Client: A tyrosine on a target helix sits between two helices of my minibinder, touching both. The target is a Bacillus cereus group transglycosylase, or possibly one domain of it.

Target sequence: MKPVKAQCEKCNHVFTVRFHKLRLSNQVDKHFFICPKCKEEYVSYYSNRKMRQLQDEISEMYSRFRKCKTEEEAGVLDMKLQKRQAEYERIRDELKTKVEGE

Starting binder: GSGSGSARSRLRRRKRRIYRRMLRLAREQFADLEARADIHEATIANLLEALADADEDFVSRRERRFVRMLLDAIRELRQ

A model of the two together, with the target as the first chain:
């Protein structure tokens, strides 16, 4: 696949995106990349244990959804997926606010 | 029978709705980056590929599975 390019908003350097993960306290991971010239960090998301558990559940339900053959089966999985995605988004947004704010 | 085409059409429409919701989830994962870096919509799939290709020390096997799910959903929308 083609490398992903980004232009640093701070120093205008154009670079290839390479993601890093840093474990913060309380089992929180930071997922980000860095401008190699000025070292400015660009955070994609933070994750915690609950988010990782939801990722597993969503992935499993998606796998089953891909195999379903009836609209009824897909509807049941859609409802279960929607509930878990909403919870994931809520926790993600709360975690971001907590880590980056106070 | 003659009704199977309509049922297949309803299944396809529901699947596309689910795929669109997955795309929205993927976009929100990079929302702050769009505001801070010159990354346009065409690179969301490439950003997910970069995340999926990270070393195991940086992206767990379970996170990689989740990222590949998002990539699959985006690819399904483009068919």
């Amino acid at each position: 696949m083609k490398p992903v390019k980004a232009q640093c908003e701070k120093c205008n350097h154009v670079f290839t995106v390479r993601f890093h993960k840093l474990r913060l306290s309380n089992q929180v991971d930071k997922h980000f990349f860095i401008c190699p010239k000025c070292k400015e960090e660009y955070v994609s998301y933070y994750s915690n244990r609950k988010m990782r558990q939801l990722q597993d559940e969503i992935s499993e339900m998606y796998s089953r959804f891909r195999k379903c053959k009836t609209e009824e089966e897909a509807g049941v999985l859609d409802m279960k997926l929607q509930k878990r995605q909403a919870e994931y988004e809520r926790i993600r947004d709360e975690l971001k606010t907590k880590v980056e704010g106070e | 029978g003659s009704g199977s085409g309509s049922a297949r059409s309803r299944l396809r429409r529901r699947k596309r709705r689910i795929y669109r919701r997955m795309l929205r989830l993927a976009r929100e994962q990079f929302a702050d980056l769009e505001a801070r870096a010159d990354i346009h919509e065409a690179t969301i799939a490439n950003l997910l590929e970069a995340l999926a290709d990270a070393d195991e020390d940086f992206v767990s096997r379970r996170e990689r599975r989740f990222v590949r799910m998002l990539l699959d959903a985006i690819r399904e929308l483009r068919q």

Consultant: That is the target's Tyr62. Every structure and binding effect here is a computed estimate, untested by experiment. Mutations are always in the binder, while residues in three-letter form are the target's unless I say otherwise.

Client: What does leucine 11 to histidine do?

Consultant: By the model, it makes binding much less likely. This first-helix leucine rests against Lys69, Thr70 and Glu71. Polar histidine may suit that greasy contact poorly, but the variant has no reliable pose to inspect.

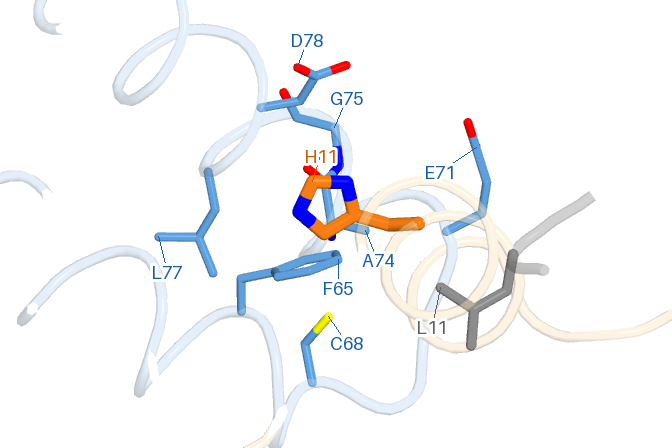
Leucine 11 (gray) to histidine (orange), overlaid on the earlier pose, near target Phe65, Cys68 and Glu71 (blue). Dashes in these pictures mark polar contacts in a single prediction; the text counts only contacts that most of the models share.

Client: And leucine 11 to asparagine with arginine 14 to histidine?

Consultant: Predicted binding is far less likely, and the placement is uncertain. The arginine, one turn along, forms salt bridges with Glu71 and Asp78, which shorter, mostly neutral histidine probably cannot match. Either mutation could be responsible.

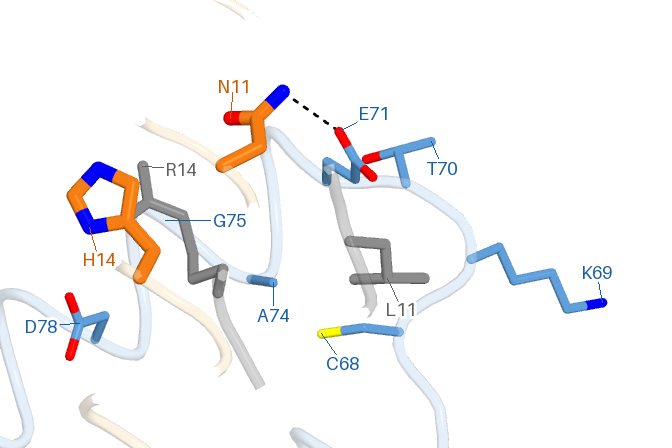
Leucine 11 to asparagine and arginine 14 to histidine, beside target Lys69, Glu71 and Asp78.

Client: What about arginine 21 to leucine, glutamate 28 to arginine, phenylalanine 30 to aspartate and phenylalanine 58 to tyrosine?

Consultant: That variant is much less likely to bind, with no dependable modeled pose. Originally, first-helix positions 21 and 28 pair with Asp78 and Arg92, position 30 covers Phe19, and loop position 58 touches His20. Upsetting charge pairs and aromatic packing together may be too much.

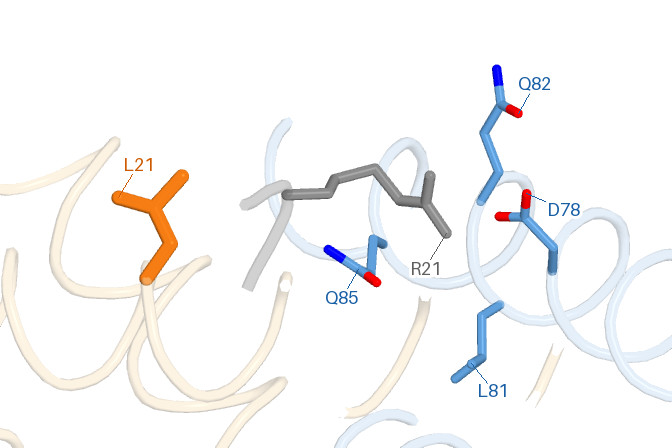
Arginine 21 to leucine, overlaid on the earlier pose, near target Asp78, Gln82 and Gln85.

Client: How about aspartate 38 to arginine with alanine 73 to valine?

Consultant: The model rates this more likely to bind, so it becomes the running best. Strand position 38 only grazes Gln7 with either side chain. Third-helix valine still packs against Tyr62, without alanine's backbone hydrogen bond. Elsewhere, the binder's Arg10 takes over the Glu71 salt bridge, and its Lys15 gains hydrogen bonds to the backbone of Phe65 and Arg66. Those shifts may help, but neither mutation can be credited alone.

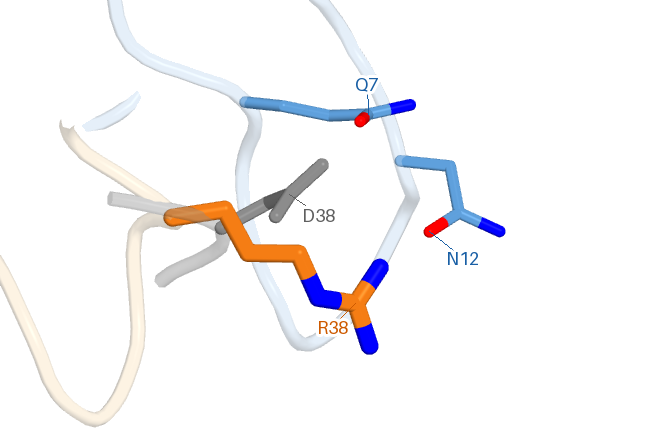
Aspartate 38 to arginine, near target Gln7 and Asn12.

Client: Take glutamine 29 to leucine, aspartate 32 to tyrosine, arginine 36 to tyrosine and phenylalanine 66 to histidine.

Consultant: Binding becomes far less likely by the model, which finds no convincing pose. In the running best, the first three sit along the first helix, meeting Ser44, Lys96 and Glu40 respectively, while third-helix phenylalanine lies against Gln55 and Ile58. Removing the charges facing Lys96 and Glu40 is one plausible cause.

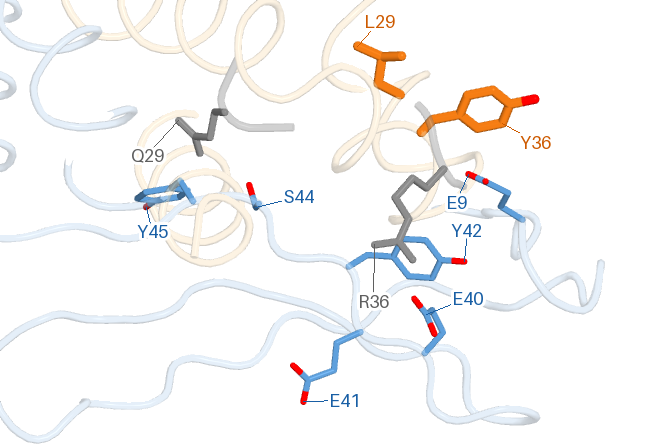
Arginine 36 to tyrosine and glutamine 29 to leucine, overlaid on the earlier pose, near target Glu40, Tyr42 and Ser44.

Client: Aspartate 55 to glutamate?

Consultant: The predicted chance of binding is about the same, and the running best stands. This loop aspartate has no lasting target contact, and the longer glutamate merely brushes Arg18.

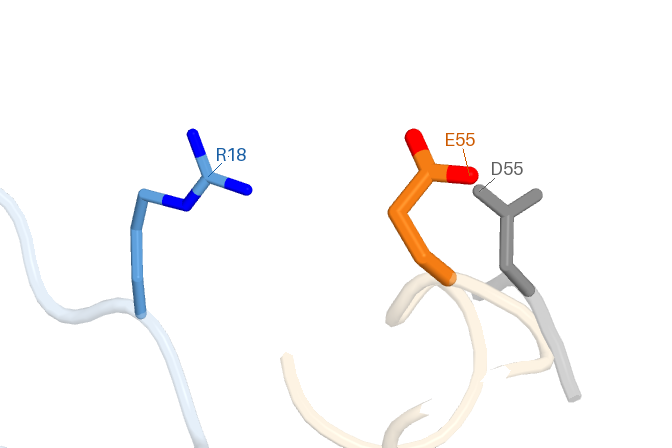
Aspartate 55 to glutamate, near target Arg18.

Client: What happens with arginine 14 to glycine?

Consultant: It leaves the design much less likely to bind, by the model. Packing on Ala74 and the salt bridge to Asp78 both vanish, as does the binder's more distant bridge to Lys96. Glycine may also loosen the helix.

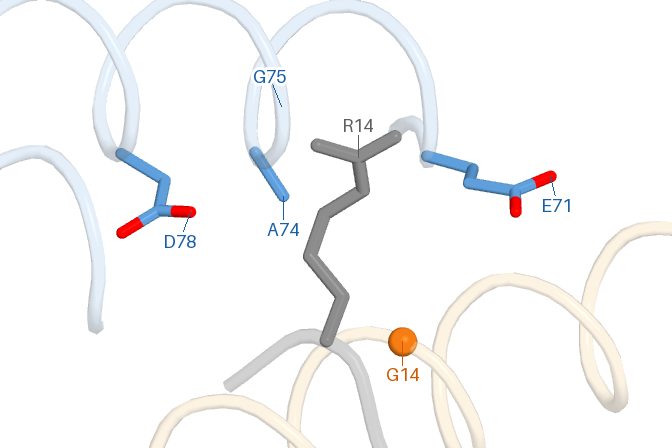
Arginine 14 to glycine, facing target Glu71, Ala74 and Asp78.

Client: Consider isoleucine 18 to threonine, arginine 38 to leucine, phenylalanine 58 to alanine and valine 73 to alanine.

Consultant: Together they make predicted binding far less likely, and the binder sits differently. First-helix threonine keeps contact with Phe65 and Asp78, adding a hydrogen bond to the latter. However, position 38 leaves Gln7, position 58 leaves Phe19 and position 73 leaves Tyr62. No single cause can be separated out.

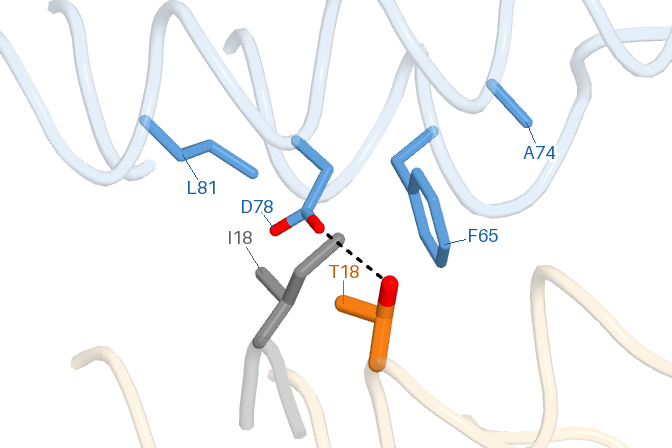
Isoleucine 18 to threonine, among target Phe65, Asp78 and Leu81.

Client: And glutamate 28 to arginine alone?

Consultant: Less likely to bind, says the model. Glutamate forms a salt bridge with Arg92, whereas arginine finds no stable partner and the pose changes. Repulsion between like charges is a reasonable inference.

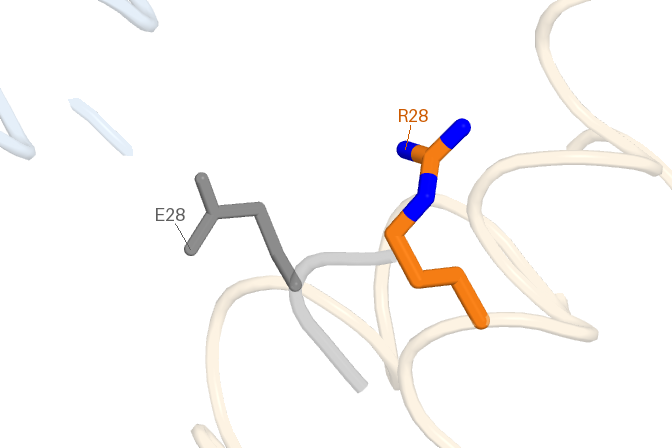
Glutamate 28 to arginine, with the old binder overlaid on the new pose and no target residue near enough to draw.

Client: What of leucine 11 to tyrosine with glutamate 63 to tryptophan?

Consultant: The model makes this pair much less likely to bind. Tyrosine keeps leucine's contacts and reaches Cys68, Glu71 and Ala74, but the binder's Lys15 loses its hydrogen bonds to the target backbone. In the third helix, tryptophan trades a hydrogen bond with His31 for packing on Tyr45. Added bulk may be displacing useful polar contacts.

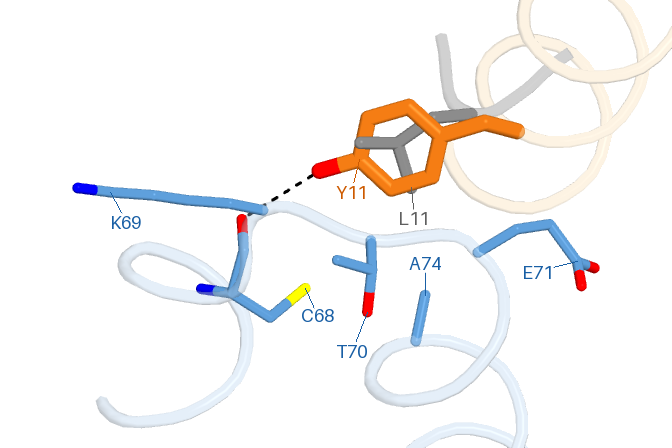
Leucine 11 to tyrosine, beside target Cys68, Lys69, Thr70 and Glu71.

Client: Phenylalanine 58 to serine?

Consultant: Binding is more likely by the model, and this becomes the running best. Instead of packing on Phe19, serine hydrogen-bonds to its backbone and touches His20. The binder's Glu63 also gains a salt bridge with Lys21. A small polar side chain seems to fit this loop well.

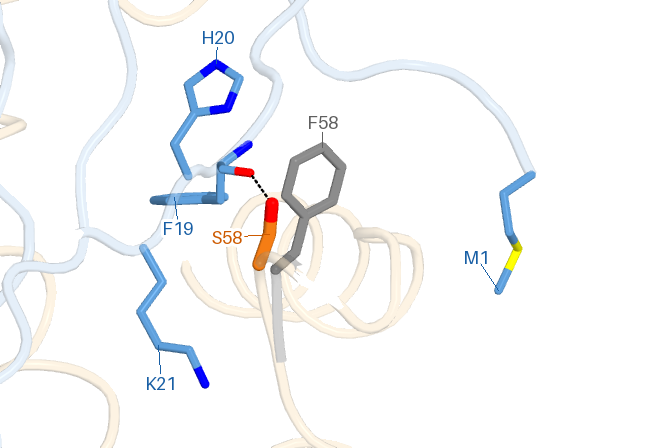
Phenylalanine 58 to serine, near target Phe19, His20 and Lys21.

Client: How does isoleucine 18 to threonine fare by itself?

Consultant: It is much less likely to bind, by the model. Threonine still touches Phe65 but exchanges packing on Asp78 for a hydrogen bond. Nearby, the binder's Tyr19 loses Arg66 and its Met22 loses Leu81, suggesting looser packing in this design.

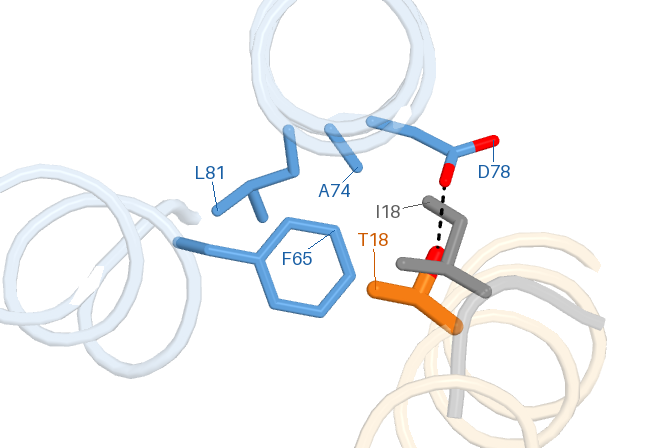
Isoleucine 18 to threonine, beside target Phe65, Ala74 and Asp78.

Client: Suppose isoleucine 18 to threonine comes with leucine 33 to valine, aspartate 53 to glutamate and valine 59 to isoleucine.

Consultant: That combination is more likely to bind in the model and becomes the running best. Threonine now both packs and hydrogen-bonds with Asp78. First-helix valine lets go of Phe19 but keeps Phe33, Tyr42, Val43 and Ser44. Second-helix position 53 still touches Met1, and the loop isoleucine skims Lys21. The binder's Arg21 also gains contact with Gln85. Threonine's effect apparently depends on its companions, though the contacts don't show which matters.

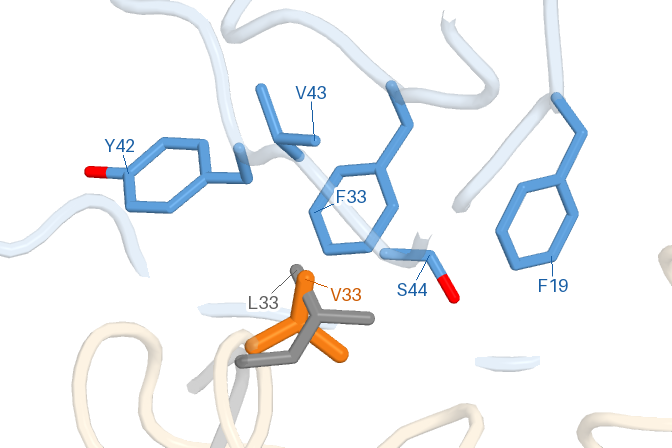
Leucine 33 to valine, near target Phe33, Tyr42, Val43 and Ser44.

Client: Serine 60 to alanine with aspartate 72 to phenylalanine?

Consultant: Here the prediction is that binding is less likely. Loop position 60 stays marginal, near Lys21. Third-helix aspartate hydrogen-bonds to Tyr62 and pairs with Arg66, while phenylalanine only packs on Tyr62. An uncharged ring may suit this partly polar spot poorly, though the mutations aren't tested separately.

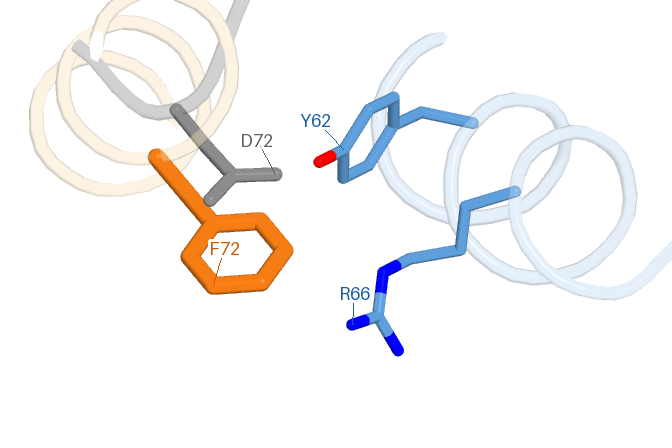
Aspartate 72 to phenylalanine, beside target Tyr62 and Arg66.

Client: And phenylalanine 30 to leucine with arginine 38 to proline?

Consultant: The modeled design is less likely to bind. Leucine hardly reaches Phe19, where the ring packs. In the running best, arginine 38 hydrogen-bonds with Gln7, including backbone to backbone. Proline, lacking an amide hydrogen, loses those bonds. Either loss could matter.

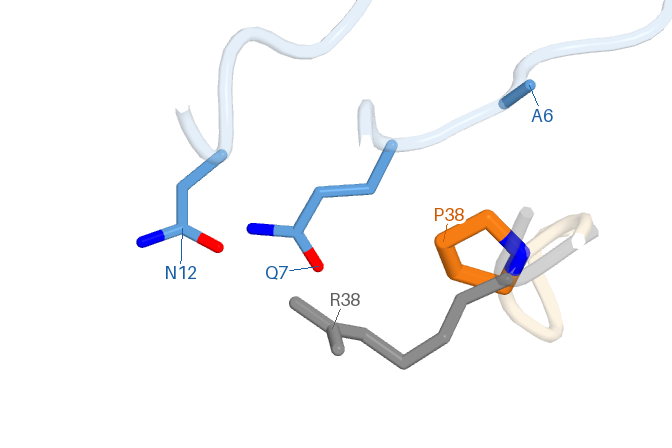
Arginine 38 to proline, near target Ala6 and Gln7.

Client: Arginine 65 to glutamate?

Consultant: The model sees essentially no change in the likelihood of binding, so it isn't kept. This third-helix position loses its salt bridge with Glu60 and most of its contact with Ser59, which suggests both are dispensable.

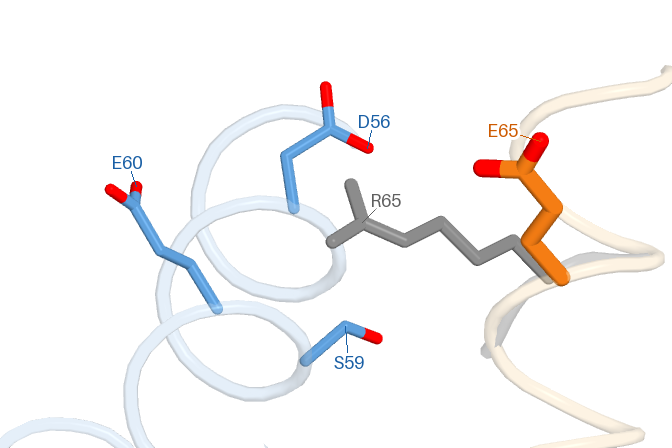
Arginine 65 to glutamate, near target Asp56, Ser59 and Glu60.

Client: What about glutamine 29 to asparagine, arginine 38 to lysine, leucine 51 to glutamine and aspartate 72 to glutamate?

Consultant: By the model, it is about as likely to bind, and the running best stays. Asparagine adds hydrogen bonds to Tyr88 and Arg92, and second-helix glutamine adds one to Tyr45. Lysine keeps only the backbone pairing with Gln7, and glutamate only the packing on Tyr62. Gains and losses may cancel.

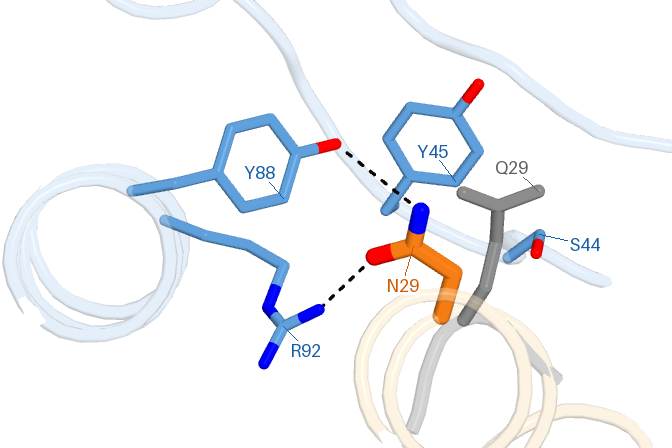
Glutamine 29 to asparagine, among target Ser44, Tyr45, Tyr88 and Arg92.

Client: Which design comes out best overall?

Consultant: The one from trial 13, predicted to be far more likely to bind than the start, with a confidently modeled interface. Its binder mutations leave Thr18, Val33, Arg38, Glu53, Ser58, Ile59 and Val73.

Final binder: GSGSGSARSRLRRRKRRTYRRMLRLAREQFADVEARARIHEATIANLLEALAEADEDSISRRERRFVRMLLDVIRELRQ

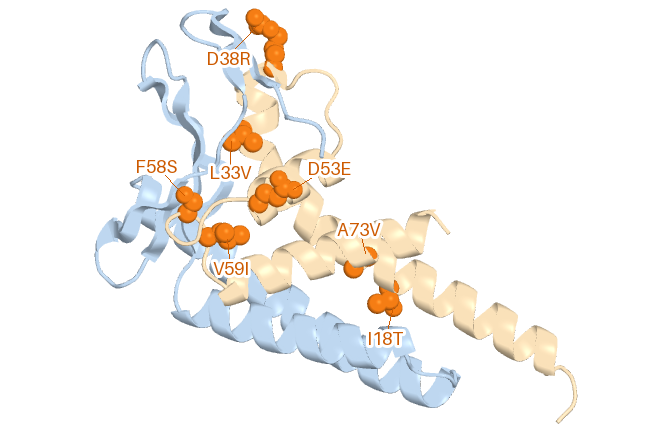
The final complex, with the target pale blue, the binder pale orange and side chains that differ from the start as orange spheres.

Client: So what does this target want from a binder?

Consultant: The predictions favor a first helix with leucine at 11 against Lys69 and Thr70, arginine at 14 near Ala74 and Asp78, and glutamate at 28 facing Arg92. The best model also has the binder's Lys15 bonding to the target backbone, and its Arg21, Asp32 and Arg36 meeting opposite charges.

Around Tyr62, it uses hydrophobic side chains at binder positions 22, 69 and 73, with an acid at 72. On the target's strand side, the predictions favor serine at 58 and, less certainly, phenylalanine at 30 and a residue at 38 that can pair backbones with Gln7. Positions 55 and 65 tolerate the changes tried.

They argue against histidine at 11, glycine at 14, a positive charge at 28, and threonine at 18 without accompanying mutations.